The starting design was a 76-residue minibinder with three helices, set against an HTH marR-type domain-containing protein from Bdellovibrio.

Target: MSNEIPESLRLFLRRNINSVSLLDVLFLLKRGAPQTWSPEELSVEMRTNKSYAASQLAELQALNLIHLDGTKYIYDPSPQDREMIEALESLYNSRRSTVINFIYSQPIDSIRDFADAFKIKKD

Starting design: MFRFRYVKDRRDRRRLRRAAKRAVYLYKRGYIKREEFPEFYKEAVKYILGLDEDTDEIYFIAYELERYINELIYAD

Co-folded model of the target and the binder:
Amino acid sequence: MSNEIPESLRLFLRRNINSVSLLDVLFLLKRGAPQTWSPEELSVEMRTNKSYAASQLAELQALNLIHLDGTKYIYDPSPQDREMIEALESLYNSRRSTVINFIYSQPIDSIRDFADAFKIKKD
Amino acid sequence: MFRFRYVKDRRDRRRLRRAAKRAVYLYKRGYIKREEFPEFYKEAVKYILGLDEDTDEIYFIAYELERYINELIYAD
Repeated sequence: MSNEIPESLRLFLRRNINSVSLLDVLFLLKRGAPQTWSPEELSVEMRTNKSYAASQLAELQALNLIHLDGTKYIYDPSPQDREMIEALESLYNSRRSTVINFIYSQPIDSIRDFADAFKIKKD
Repeated sequence: MFRFRYVKDRRDRRRLRRAAKRAVYLYKRGYIKREEFPEFYKEAVKYILGLDEDTDEIYFIAYELERYINELIYAD
């Protein structure tokens, strides 16, 4: 069966989404709209530290997918991005590993050196 | 703190934690760029667990590795 992601979604992912965590946070805020989120509230939901959660919100804001409503963030993409995100969420729910593999398989020049750095010779 | 709790082999769990810490160290020293991490997560899991095929289990563990590395990068 096809593992192909539609070209428009591939381009959206390449331009905006560099981690699975970022994608999961985006969908969380989308599903909860118009609920707002602070870094602290997100960190509880993510089960992680506030600084990591804050970084995810900052990235989504820099992409213009959420905005600050007072001291908390709210899902607010452009109409065009909304359509793309809805399609992507549907694909993520039906073909999750396909989307995750695409995110983790983006080409980089030095992947071989990166992988070699993690060889553990002694325990 | 239960990292990689779905990885049954205790030695493999230790290797994953060590790999994460080493990745963070190399990143902070400038030897690894941020854009190089996405492909690393999957490949490191496959290498450490000795797996040739992509499975949902690999991607789940790779996502745990992503989260752990970012927690370490952003730790205060």

Binder helix 3 ran along the target, with Y59 against target S97, I100 and N101, Y63 and E66 around target V20 and S21, and N70, E71 and Y74 around target Y52. Helix 2 gathered P38, Y41 and K42 around target Y104 and placed F40 on target F114 and F118, while helix 1 also leaned on F118. All structures and effects described here were computed, with each mutant judged at its predicted interface, and none was measured. Every mutant was built on and compared with the incumbent, the best design up to that point.

The first mutant, K33R, changed a binder loop lysine that had no lasting contact with the target. Predicted affinity was about the same. The arginine kept the positive charge and only grazed target S110, and although binder L26 picked up target A117, the starting design remained the incumbent.

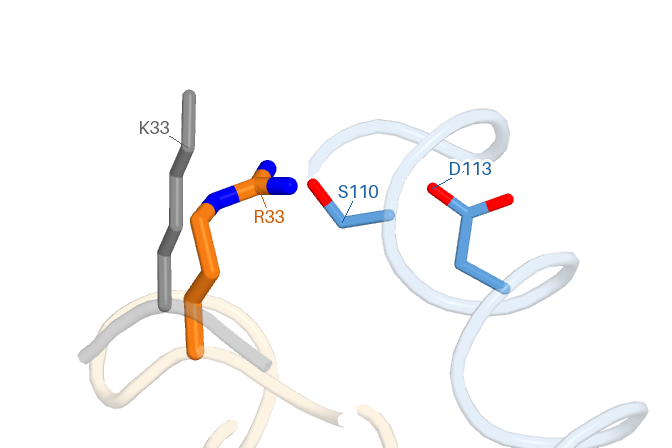
K33R near target S110 and D113, with the old side chain in gray, the new one in orange and target residues in blue. Each close-up shows one of several predicted models, with close polar atoms joined by dashes; the description keeps to bonds found in a majority of the models.

Y41I replaced a helix 2 tyrosine that rested against target Y104. The predicted effect was negative. Isoleucine hardly reached Y104, and packing was lost between binder F37 and target F114 and between binder Y63 and target D24, despite new contacts elsewhere. A short, branched side chain probably could not cover Y104 as the tyrosine had.

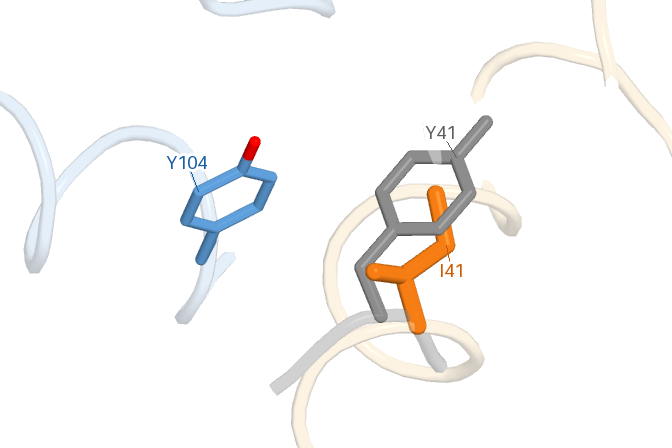
Y41I beside target Y104.

P38N altered another helix 2 residue lying against target Y104, and it was computed to be neutral. Asparagine kept that packing and hydrogen-bonded to the backbone of target N18, but binder K42 lost its hydrogen bond to target S105. The gains and losses may have cancelled, and the mutation was not kept.

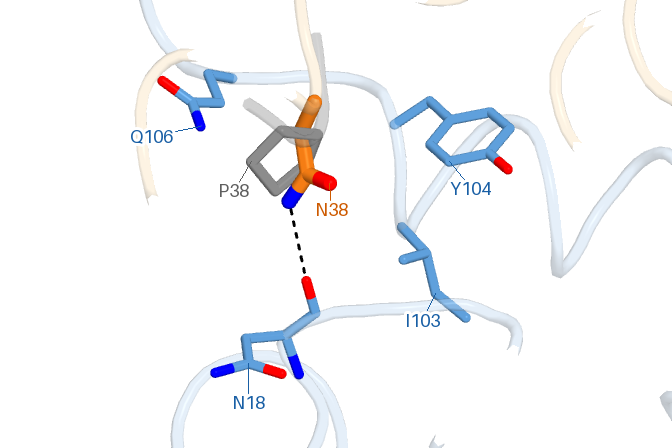
P38N among target N18, I103, Y104 and Q106.

K33R+Y47A combined the earlier loop mutation with the removal of a helix 2 ring that touched target K119. This mutant was predicted to bind more tightly and became the incumbent. A47 still met K119, R33 brushed target I108, and binder E35 settled against I108, while binder F37 left target F114. Since K33R alone had changed little, the benefit probably came from Y47A or from the pairing.

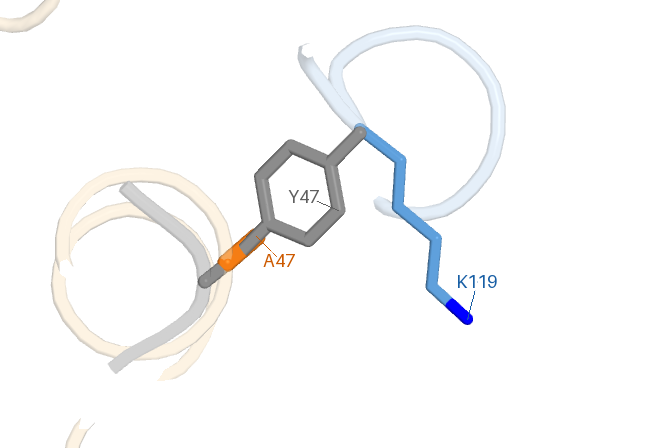
Y47A beside target K119.

In E35R+F40L, the original glutamate lay against target I108 and the phenylalanine against target F114 and F118. Predicted affinity was much lower. The binder shifted on the target, L40 held no stable contact, R35 only skimmed target N18, and binder R22 came off F118. Leucine may have been too small to hold the aromatic cluster together, though the charge reversal could also have contributed.

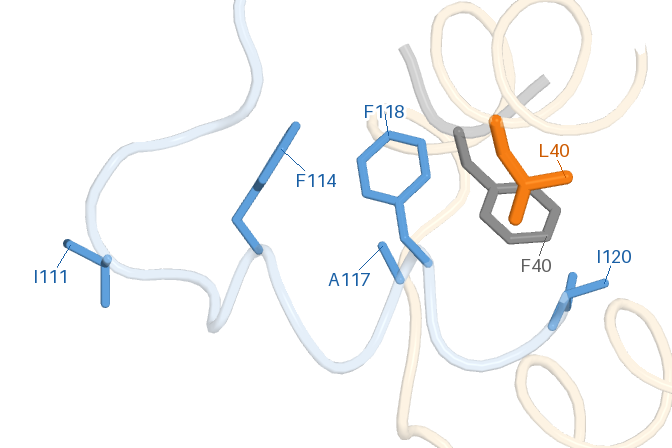
F40L with target I111, F114, A117, F118 and I120.

Y63E+R67Q fell on helix 3, where Y63 covered target V20, S21 and D24 and hydrogen-bonded to D24, and R67 bonded to the backbone of target M46. The pair was computed to be strongly unfavorable. The mutant could not be placed reliably on the target, so there were no new contacts to interpret. One plausible cause was that glutamate removed the ring and brought a negative charge toward D24.

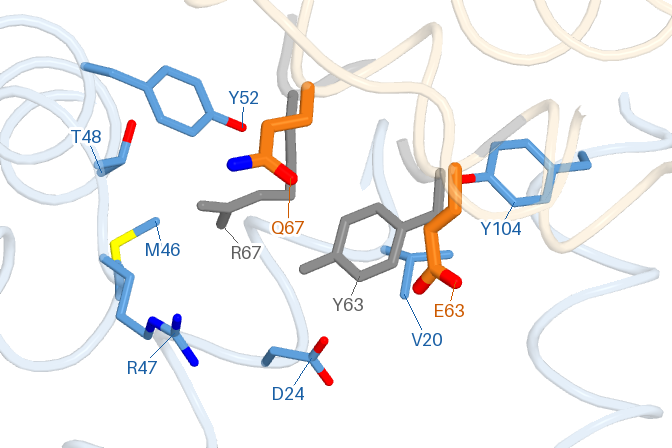
Y63E+R67Q with target residues including V20, D24 and M46.

E39K+Y74D changed a helix 2 glutamate bonded to the backbone of target I108 and a helix 3 tyrosine lying across target S51, Y52 and S55. The predicted effect was strongly negative. K39 made only glancing contact with target Y104 and I108, and binder E35 lost I108. D74 kept the tyrosine's neighbors and added a hydrogen bond to S55. The contacts cast more suspicion on the charge reversal, but the loss of aromatic surface could not be excluded.

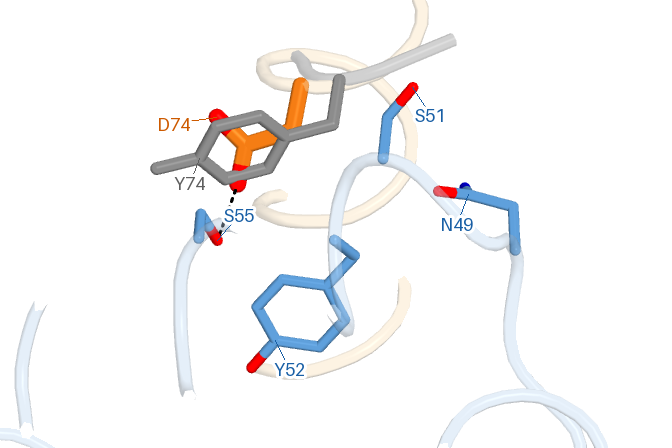
Y74D with target N49, S51, Y52 and S55.

I32M changed a loop isoleucine that, in the incumbent, had no persistent partner on the target. Predicted affinity was higher, and the mutation was carried forward. Methionine reached target F114, although binder E35 slipped off target I108. Its longer, flexible side chain and polarizable sulfur probably suited the aromatic ring.

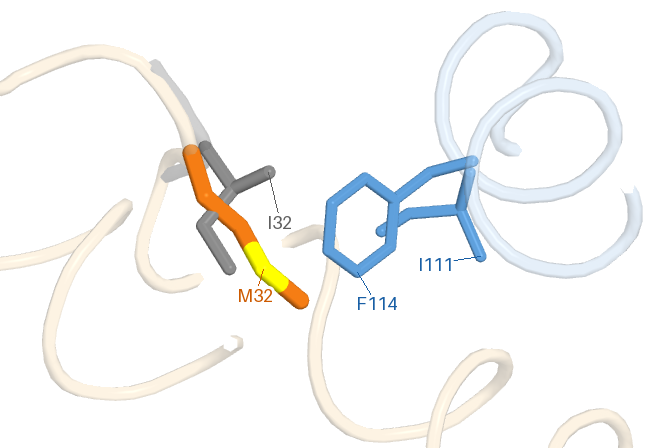
I32M near target I111 and F114.

D54S+F60E replaced a loop aspartate that grazed target N101 and a helix 3 phenylalanine with no regular contact. The combination was computed to be favorable and became the incumbent. S54 stayed clear of the target, while E60 lay along target R96 and formed a salt bridge with it. Binder E43 gained target F114 and binder D56 gained target S97, though binder E39 and R67 lost hydrogen bonds to the target backbone. The salt bridge was the likeliest source of the gain, but neither mutation was tried alone.

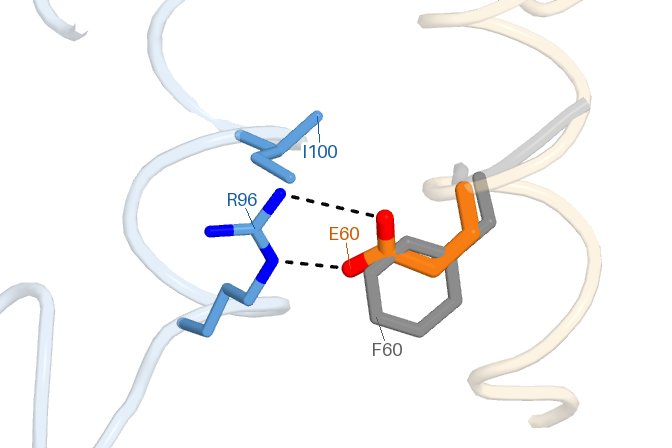
F60E with target R96 and I100.

E36L+Y41R exchanged a helix 2 glutamate, by then salt-bridged to target R112, and the tyrosine resting on target Y104. This mutant was predicted to bind far more weakly, and no dependable binding arrangement emerged. Leucine could not form the salt bridge and arginine lacked the ring, so either change, or both, may have unseated helix 2.

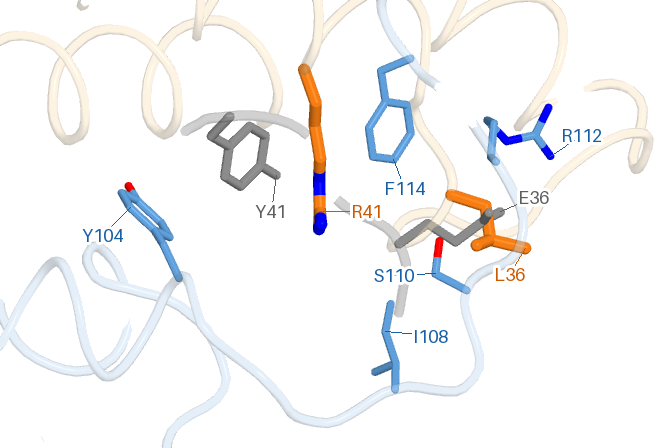
E36L+Y41R laid onto the earlier design's pose, with target residues including Y104 and R112.

R5K+Y31K involved two loop positions, with R5 free of the target and Y31 bonded through its backbone to target R112. Predicted affinity hardly moved, and the incumbent stood. K5 remained free and K31 kept the bond, presumably because a backbone interaction did not require the tyrosine ring.

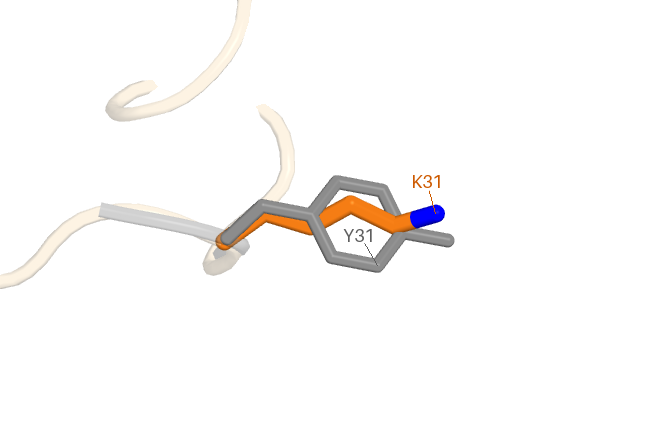
Y31K, with no target residue close enough to be drawn.

D12E+E71M paired a helix 1 aspartate outside the interface with a helix 3 glutamate that hydrogen-bonded to target T48 and, through its backbone, to target N49. The predicted effect was neutral, and the pair was not adopted. E12 found no partner, while M71 kept only the backbone bond, suggesting that the bond to T48 was dispensable.

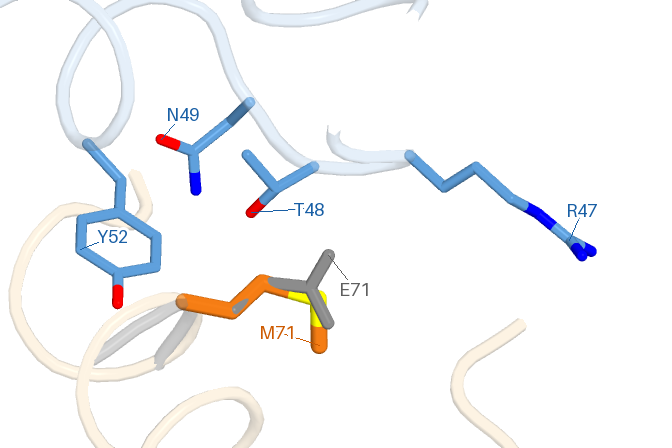
E71M with target R47, T48, N49 and Y52.

Y31R+Y63Q changed the loop tyrosine bonded to target R112 and the helix 3 tyrosine seated on target V20, S21 and D24. Predicted affinity fell sharply. R31 lost the backbone bond. Q63 kept V20 and hydrogen-bonded to target R96 but gave up S21 and D24, and binder E60 no longer lay along R96. Glutamine probably filled this site poorly, though the loop mutation may have shared the blame.

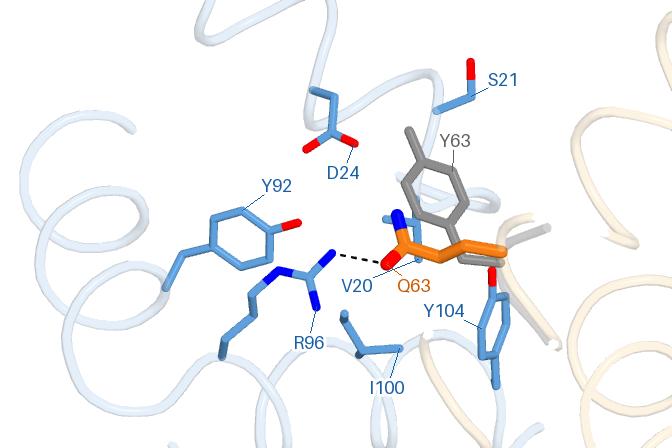
Y63Q with target residues including V20, S21, D24 and R96.

On helix 1, Y25R+L26A replaced a tyrosine with no settled contact and a leucine touching target F118. The computed result matched the incumbent closely, and neither mutation was retained. R25 stayed off the target and even alanine still met F118, so bulk at position 26 seemed to matter little.

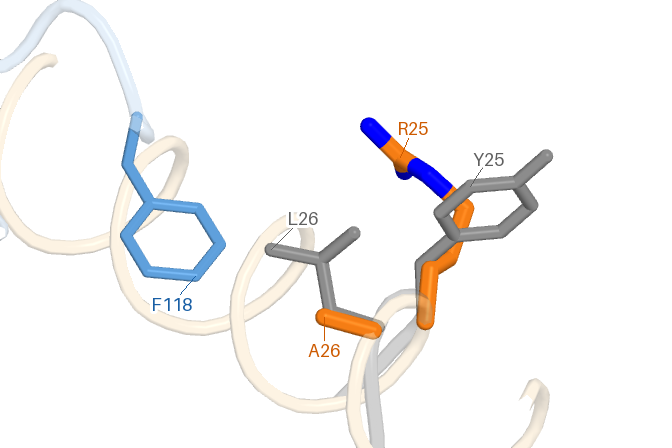
Y25R+L26A near target F118.

L26V changed only that leucine against target F118. The mutant was predicted to bind about as tightly as the incumbent, which stayed in place. Valine preserved the contact, again pointing to a tolerant position. Binder R15 also reached target K122 and formed a salt bridge with target D123, without evident benefit.

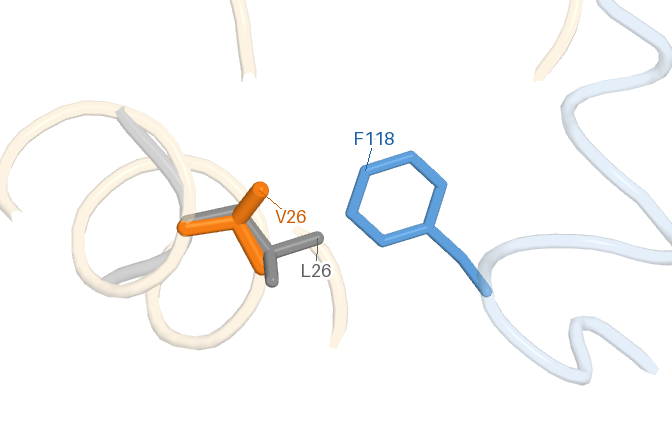
L26V near target F118.

Y63R was a single mutation of the tyrosine that covered target V20, S21 and D24. Its predicted effect was strongly negative. Arginine kept V20 and formed a salt bridge with D24, but it also brought positive charge close to target R96. Binder E60 lost its packing against R96, and binder K42 lost its bond to target N101. Taken with the glutamate and glutamine mutants, this suggested a site suited to a neutral ring with a hydrogen-bonding tip, which could lie between acidic D24 and basic R96 without repelling either.

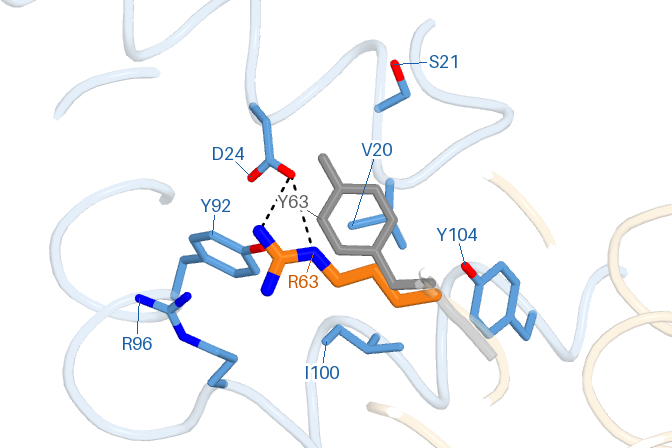
Y63R with target residues including V20, S21, D24 and R96.

P38G+E43Q altered a helix 2 proline touching target Y104 and Q106 and a glutamate touching target F114. Predicted affinity was essentially unchanged, and the pair was left behind. Glycine scarcely reached Y104, while glutamine kept F114. Neither the proline ring nor the charge at position 43 appeared essential.

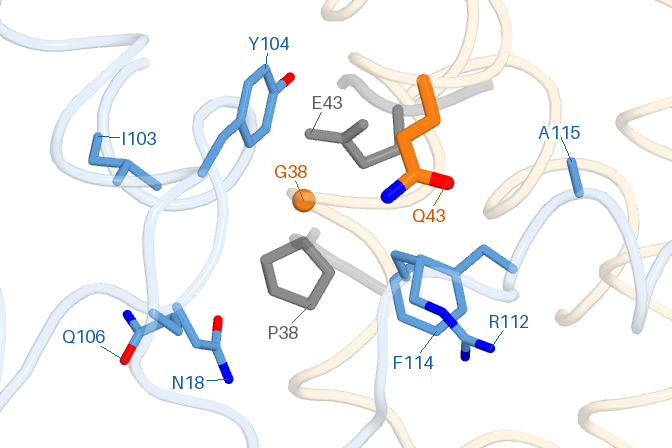
P38G+E43Q with target residues including Y104, Q106 and F114.

Y31K+R34E combined the loop position backbone-bonded to target R112 with a helix 2 arginine that had no consistent contact. It was computed to make little difference, so the incumbent remained. K31 again preserved the bond and E34 only brushed target N18, probably too peripheral for the charge reversal to matter.

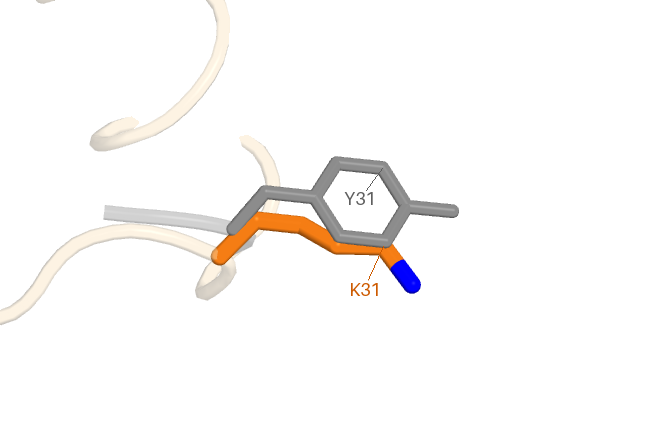
Y31K, shown without target residues because none lay close enough.

Y41F+E71D removed the hydroxyl from the tyrosine on target Y104 and shortened the glutamate bonded to target T48 and N49. The mutant was predicted to bind much more weakly. Yet F41 and D71 both kept those interactions, and although binder P38 lost target Q106, helix 3 gained hydrogen bonds. The contacts did not explain the result. The tolerance of E71M and the cost of Y41I hinted that the hydroxyl mattered, but aspartate may have carried a penalty of its own.

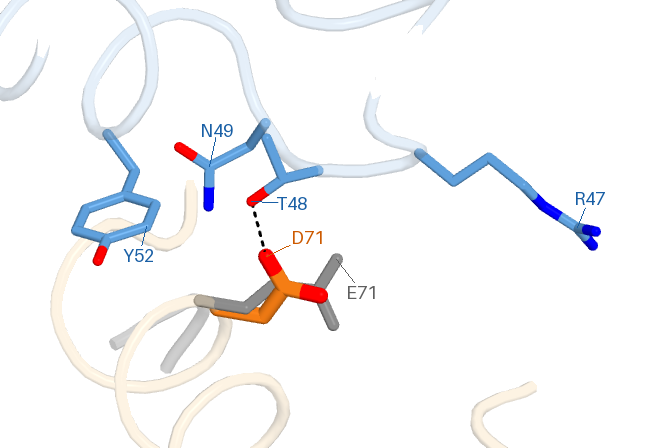
E71D with target R47, T48, N49 and Y52.

The best design overall was the incumbent carrying I32M+K33R+Y47A+D54S+F60E. It was predicted to bind far more tightly than the starting design, with a confidently modelled interface. E60 kept its salt bridge in that model, whereas M32 and A47 were no longer among the steady contacts, leaving their structural roles less certain.

Final design: MFRFRYVKDRRDRRRLRRAAKRAVYLYKRGYMRREEFPEFYKEAVKAILGLDESTDEIYEIAYELERYINELIYAD

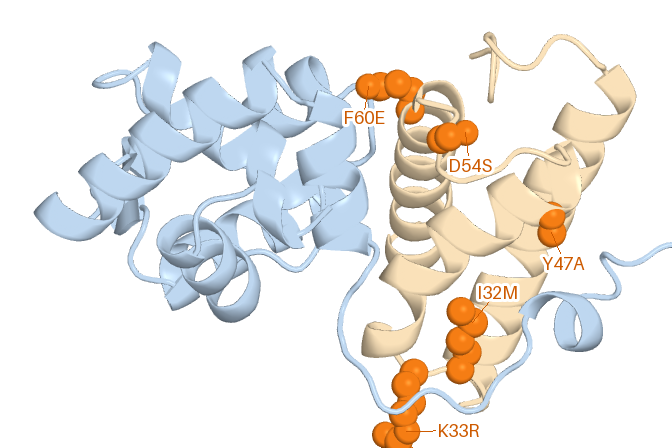
The final complex, with the target in pale blue, the binder in pale orange and side chains that differ from the start as orange spheres.

The predictions favored a binder with aromatic side chains at the heart of the interface. The clearest cases were tyrosine at 63, against target V20, S21 and D24, and tyrosine at 41, against target Y104. Paired mutations gave less direct support to phenylalanine at 40 for target F114 and F118, tyrosine at 74 for target Y52, glutamate at 39, and glutamates at 36 and 60 facing target R112 and R96. Methionine was favored at 32, as was alanine at 47 alongside arginine at 33. Binder K42, Y59 and E66 supplied packing and hydrogen bonds in both the starting and final designs but were never varied, while positions 26, 38 and 43 tolerated the substitutions tried.

The changes to avoid, by these predictions, were trading the central rings for smaller or charged side chains and, more tentatively, removing or reversing the negative charges at binder positions 35, 36 and 39. Even a new salt bridge with target D24 did not make up for losing the tyrosine that fitted there.